# Editing a nanobody against a Globicatella DUF2922 protein

The target is a DUF2922 domain-containing protein from Globicatella.

Target sequence: MAEVTTTNLELQIKNAAGKAKVVRVPEPSLGLDRVTTEKAAQDLIEANIFVDDSGDPYVTNVGARYVKRTVDEIYNVENEPAV

Starting nanobody (VHH) sequence: QVQLVESGGGSVQPGESLRLSCQASGRISSYVYMAWYRQAPGKQRELVARITKVGRTDYGDSAWGRFTISRDNTRNTVYLQMTSLNVEDTAVYYCNGLILDPDDPDVLDNYWGRGTQVTVSS

In silico complex, binder last:
Amino acid sequence: MAEVTTTNLELQIKNAAGKAKVVRVPEPSLGLDRVTTEKAAQDLIEANIFVDDSGDPYVTNVGARYVKRTVDEIYNVENEPAV
Amino acid sequence: QVQLVESGGGSVQPGESLRLSCQASGRISSYVYMAWYRQAPGKQRELVARITKVGRTDYGDSAWGRFTISRDNTRNTVYLQMTSLNVEDTAVYYCNGLILDPDDPDVLDNYWGRGTQVTVSS
């Protein structure tokens, strides 16, 4: 049975309006610790990065987590051979 | 999803120039910035240059006066023109992009390329 697992690192930040935002890093280095991830998020905040069209910059470093998603596909006709 | 593919790396002698290219492909809605980073053996990855969607540029200390970042939005390509190269510029150069997720306005996706080797030796 074929399972596909993807792992993302999520840096959790709030913008100046207090809204929760996520910077998602696909295919991350595994085993990163708090010091490294906190610095990565802090660097984004200090770069005065705007999130989407709101124009509110990232200001609050909330946390970091690894997020794993596993898909065990039962069928998908687009993955089948064409006739 | 987005893939970043670097090219233009290679071996050169001190004083020579190289131009790196980073091509972005896939579902690209909008980016906040594109950047070049580098990592020499035994050193931490460092910012070389960054360009925002409105064209504002920032350069790392290592790039001082020698490197120029530019972009071609019609080809989704970012360039790093490197001149006056020296042995201390030997590193793997990585393309990086902070791109707005097309499906979730509260998410930015931070993509990295696989890197291209630049070697400067006499």

Every structure and binding effect described here is a computed prediction, not a measurement.

## CDR3 and CDR1 at the target surface

Is the binder edit L108→R a predicted gain, a loss or neutral for binding? A loss. In the starting design, L108 of CDR3 makes backbone hydrogen bonds with target V22 and R24 and rests its side chain on target Y58. With arginine, the model finds no reliable placement for the binder, which suggests that a long, charged side chain suits this largely nonpolar spot poorly.

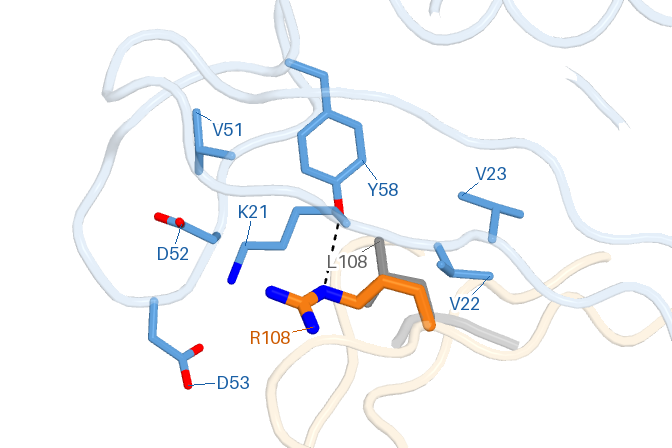
L108→R near target K21, V22, V23, V51, D52, D53 and Y58, with the old side chain gray, the new one orange and target residues blue. The close-ups each come from a single predicted structure, whose polar contacts are dashed; some don't hold up in repeat predictions, and the text doesn't count them.

Does L98→W make this nanobody a better binder? No, it is predicted to be a worse one. L98 in CDR3 only grazes target V23, L44 and I49, yet the tryptophan variant has no dependable bound structure. The rigid indole may be too bulky for the space available.

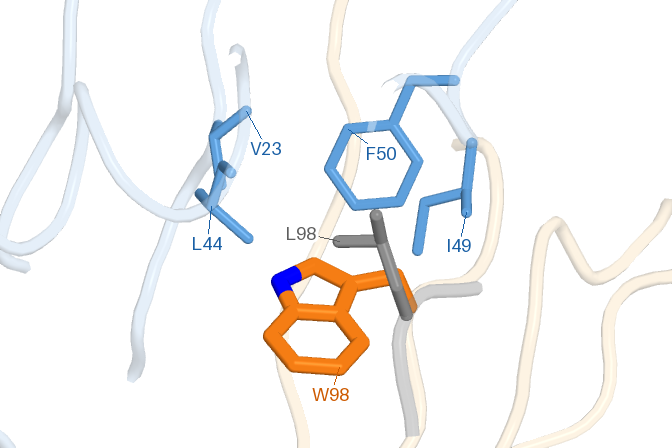
L98→W beside target V23, L44, I49 and F50.

Is Y33→E enhancing, neutral or detrimental to predicted affinity? Neutral, so the starting design remains the running best. Y33 in CDR1 lies against target I49, and glutamate does the same. That contact apparently needs no aromatic ring, perhaps because the carbon stem of glutamate can supply it.

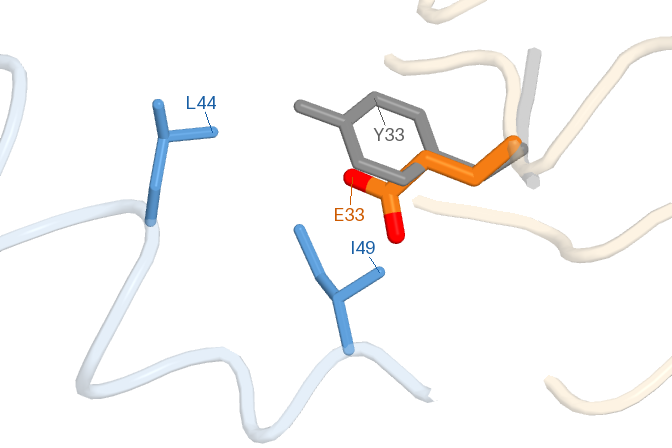
Y33→E with target L44 and I49.

Does D101→Y leave affinity intact? No, predicted affinity drops sharply. D101 in CDR3 forms a salt bridge with target R24, and the tyrosine variant cannot be placed with confidence. Tyrosine removes the charge but also adds a ring and a hydroxyl, so this trial alone cannot show that the salt bridge is needed.

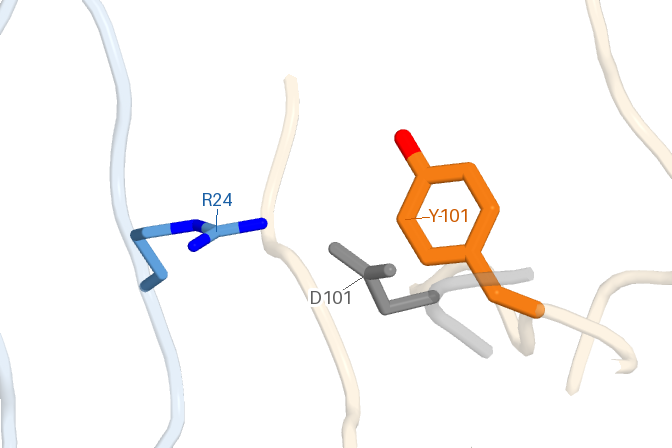
D101→Y near target R24, with the variant laid onto the earlier design's pose.

Would L108→T count as an affinity-maturing edit? No, modelled affinity stays about level, and leucine is retained. Threonine preserves the backbone hydrogen bonds to target V22 and R24 but gives up the contact with target Y58. Nearby, binder D109 gains packing against target R24, while binder N110 loses its packing against target V25. The backbone pairing seems able to tolerate a small, uncharged side chain in this design.

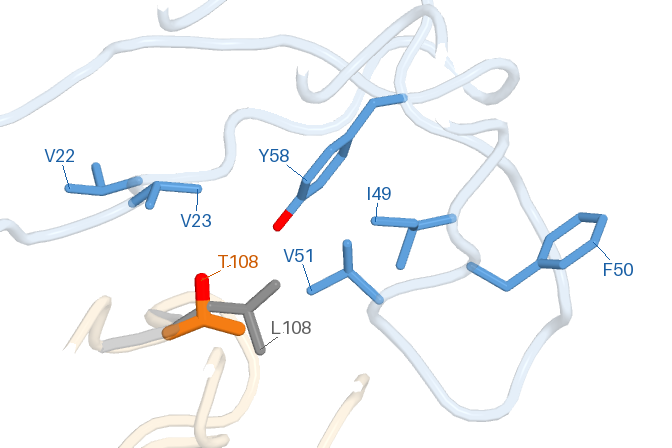
L108→T among target V22, V23, I49, F50, V51 and Y58.

## CDR2 at the helix and CDR3 around target R24

Does the R50→F variant lose affinity for the target? No, it is predicted to gain affinity, and it becomes the running best. R50 in CDR2 hardly reaches target A47, a helix residue, whereas phenylalanine settles against it. Binder R56 also gains a hydrogen bond to the backbone of A47, and binder L98 now packs against target L44. A nonpolar ring is plausibly a better partner for alanine's methyl group than a flexible, charged arginine.

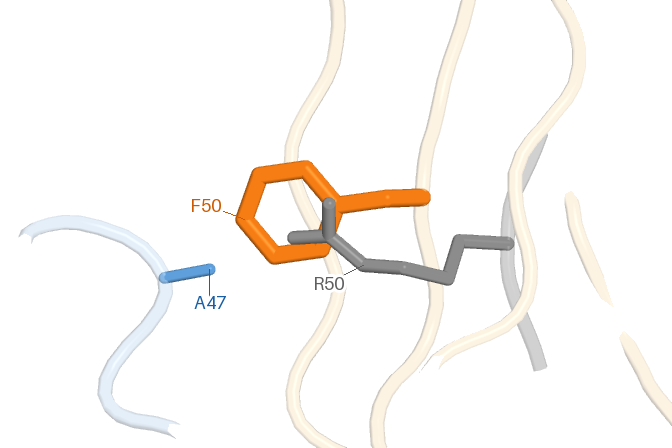
R50→F next to target A47.

Is L108→E a gain, a loss or neutral for binding? A large predicted loss. In the running best, L108 pairs its backbone with target V22 and R24 and touches target V23 and Y58. Glutamate leaves no convincing bound arrangement. Both charges have now fared badly here, probably because it is costly to pull a charged group out of water and set it against nonpolar neighbors.

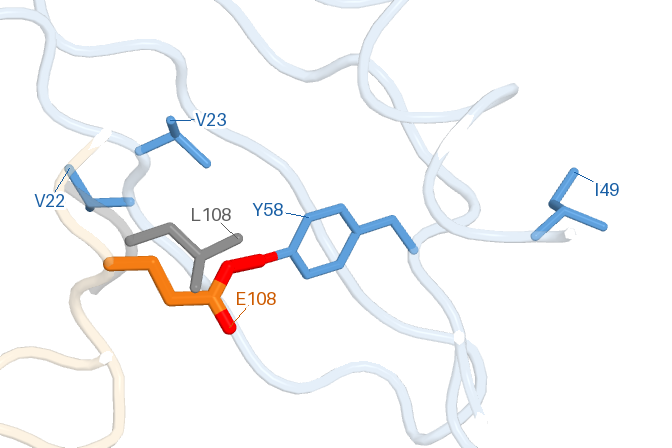
L108→E with target V22, V23, I49 and Y58.

Does V107→D make the nanobody a better binder? No, a far worse one by prediction. V107 in CDR3 leans on target R24, and with aspartate no trustworthy complex emerges. An acid beside arginine may look attractive, but valine can cover arginine's carbon stem and favors an extended backbone. Aspartate does neither well, which may explain the result.

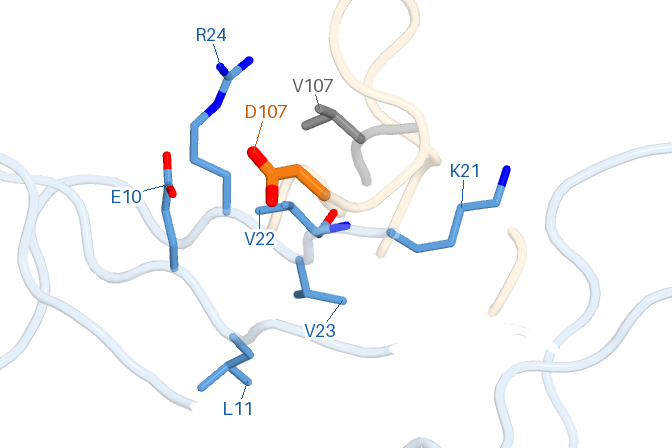
V107→D laid onto the earlier design's pose, with target E10, L11, K21, V22, V23 and R24.

Is the effect of D101→F enhancing, neutral or detrimental? Neutral for computed affinity, so aspartate stays. The salt bridge to target R24 disappears, and phenylalanine finds no lasting partner on the target. Binder L108 meanwhile shifts its packing from target Y58 to target F50. The salt bridge therefore looks dispensable, and the contacts do not explain why tyrosine, tried on the starting design, fares so much worse.

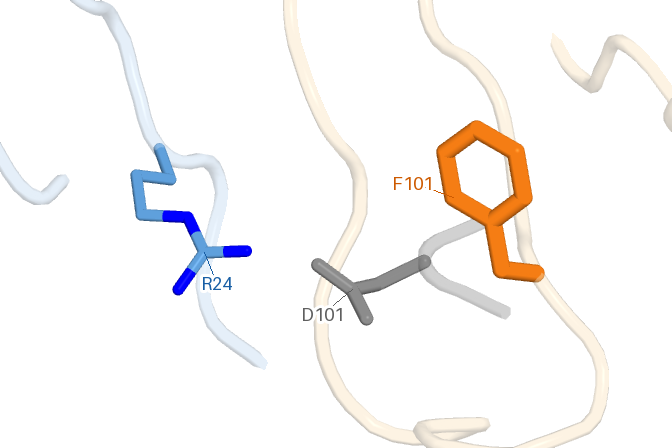
D101→F near target R24.

## Where CDR3 pairs with the target strand

Does N110→A leave affinity unchanged? No, predicted affinity increases, and the edit joins R50→F in the running best. Like asparagine, alanine makes a backbone hydrogen bond with target R24 and touches target V25. The differences lie elsewhere: binder L98 gains contact with target V23, and binder L108 trades target Y58 for target F50. Removing a polar amide from beside the target's valines may let the loop seat more comfortably.

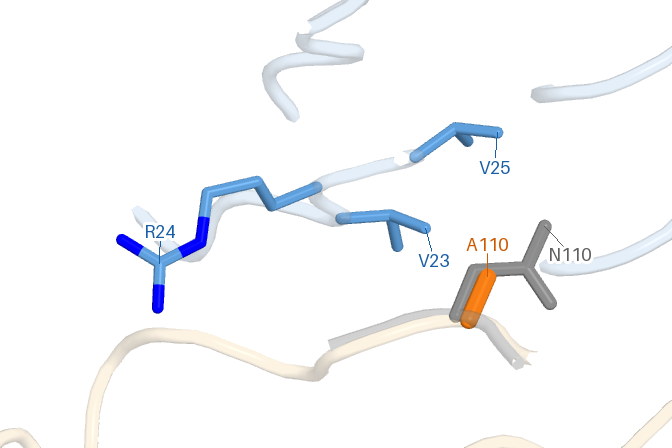
N110→A alongside target V23, R24 and V25.

Would D109→N be considered affinity-maturing? No, predicted affinity stays essentially flat, and the edit is not kept. The salt bridge from binder D109 to target R24 becomes a hydrogen bond from the similarly sized, neutral asparagine. A negative charge appears to be optional here too.

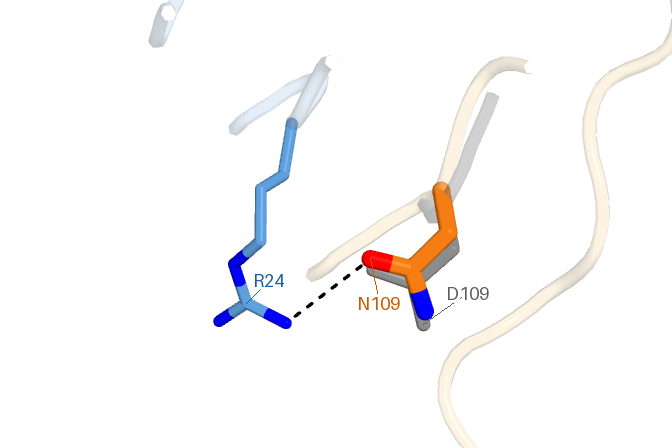
D109→N with target R24.

Does the L108→V variant lose affinity? Yes, it is predicted to. Valine keeps the backbone pairing and the contact with target F50, but touches target K21 in place of V23. Binder L98 also loses its contact with V23. Binder R56 stops packing against target A47 and moves a hydrogen bond from the backbone of target E46 to that of N48. Poorer coverage of V23 may be the cost, although the similarly shaped threonine is tolerated in the starting design, so the effect may depend on the surrounding edits.

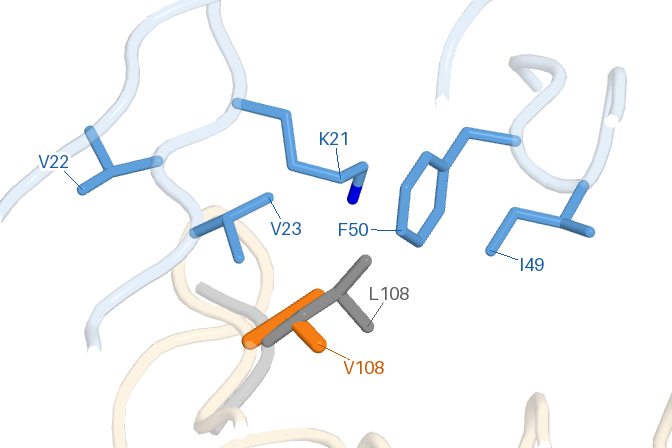
L108→V among target K21, V22, V23, I49 and F50.

Does V107→P bring a gain, a loss or no change in binding? A large loss, according to the model. Proline retains valine's contact with target R24 and adds target V22. However, binder D101 loses its salt bridge with R24, and binder R56 gives up its hydrogen bond to target E46 and its packing on A47 to bond with and rest against N48. These shifts do not readily explain so large a drop. Proline's ring may strain the backbone between binder D106 and L108, both of which pair with the target strand.

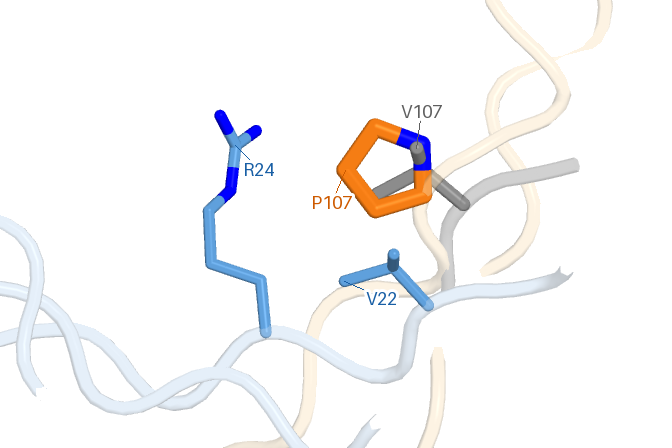
V107→P beside target V22 and R24.

Does A110→L make for a better binder? No, it is predicted to be much the same, so alanine stays. Leucine keeps the backbone bond to target R24 and the contact with V25, and also reaches target V23. Binder Y37 gains packing and a hydrogen bond with target D43. Against that, binder L98 loses target L44, and binder R56 again exchanges its E46 bond and A47 packing for a bond to target N48. The gains and losses may simply cancel.

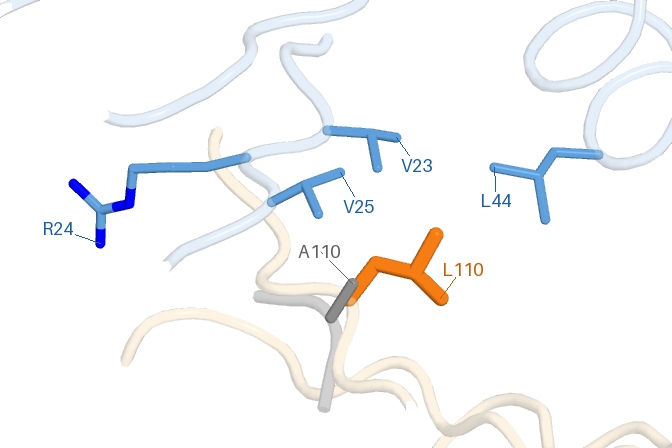
A110→L with target V23, R24, V25 and L44.

## CDR3 side chains over target V23 to P26

Is L98→M enhancing, neutral or detrimental? Detrimental to predicted affinity. Methionine touches target V23 and L44 just as leucine does. Elsewhere, binder D106 gains a salt bridge with target K19, and binder R56 loses its packing against target A47. The contacts give no clear cause, but together with the tryptophan result, the outcome suggests that this site prefers leucine's compact, branched shape.

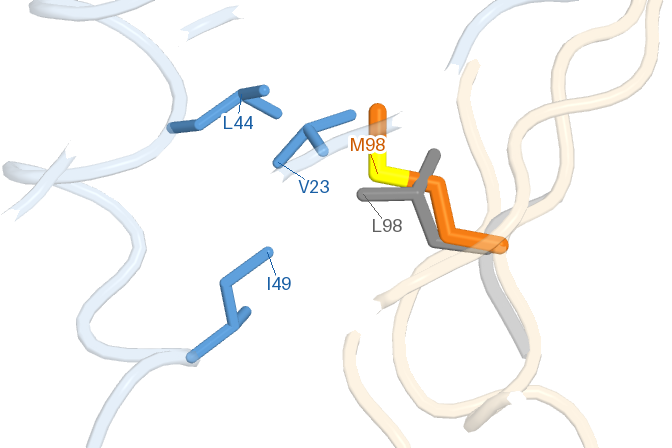
L98→M near target V23, L44 and I49.

Does D109→W leave affinity where it is? No, predicted affinity rises, and this variant becomes the running best. In place of aspartate's salt bridge with target R24, tryptophan lies against both R24 and target P26. Binder Y37 gains a hydrogen bond to target D43. The improvement comes even though binder D101 loses its own salt bridge to R24, binder R56 its bond to target E46, and binder L108 its contact with target V23. A broad indole packs well against arginine and proline, which may be worth more than charge pairing here.

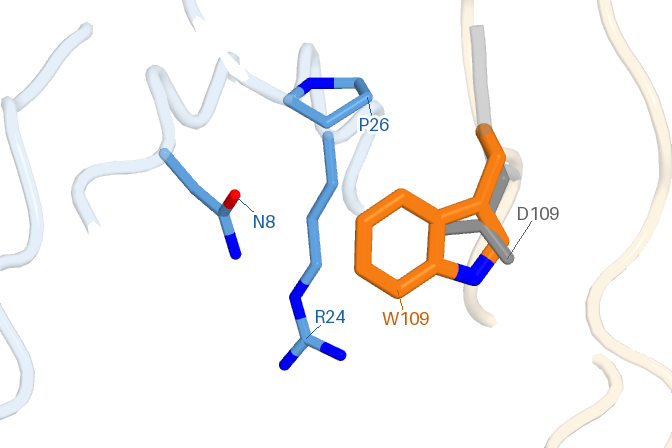
D109→W with target N8, R24 and P26.

Would V107→I qualify as an affinity-maturing edit? No, computed affinity holds roughly steady, and valine is retained. Isoleucine rests on target R24 as valine does, and its extra carbon finds no new partner. Both are nonpolar, beta-branched residues that favor strands, which may be what sets them apart from aspartate and proline.

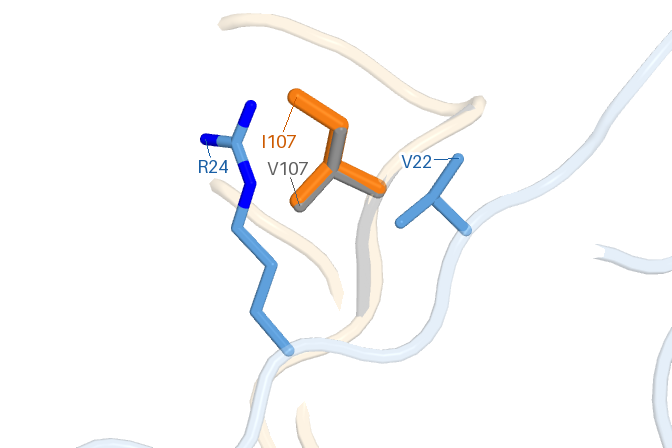
V107→I beside target V22 and R24.

## The whole interface

The best design overall is R50→F/N110→A/D109→W. It is predicted to bind far better than the starting nanobody, and its interface is modelled with confidence.

Final sequence: QVQLVESGGGSVQPGESLRLSCQASGRISSYVYMAWYRQAPGKQRELVAFITKVGRTDYGDSAWGRFTISRDNTRNTVYLQMTSLNVEDTAVYYCNGLILDPDDPDVLWAYWGRGTQVTVSS

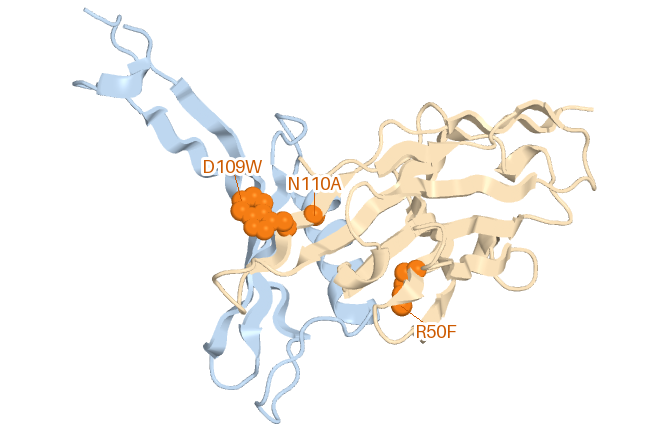
The final complex, with the target pale blue, the binder pale orange and the side chains changed by R50→F/N110→A/D109→W as orange spheres.

The predictions favor a binder whose CDR3 runs along the target strand, with the backbones of binder D106, L108 and A110 hydrogen-bonded to target V22 and R24. At either end of this stretch, binder D106 forms a salt bridge with target K21 and binder Y111 covers target P26, although no trial tests those residues.

Within the stretch, the predictions favor mostly nonpolar side chains. Binder position 107 takes valine or isoleucine, and nothing tried at 108 improves on leucine. At 109, a tryptophan spanning target R24 and P26 does better than an acid. At 110, alanine improves on asparagine, and leucine does about as well as alanine.

Toward the target helix, they favor phenylalanine at binder position 50 against target A47, and leucine at 98 against target V23 and L44. Binder Y33, Y37, L47 and R56 complete this patch around target D43, L44, A47 and I49, with position 33 also tolerating glutamate.

The edits to avoid, on these predictions, are a charge of either sign or a valine at binder position 108, aspartate or proline at 107, tryptophan or methionine at 98, and tyrosine at 101. Despite its positive charge, target R24 appears to reward backbone pairing and well-fitted packing more than salt bridges.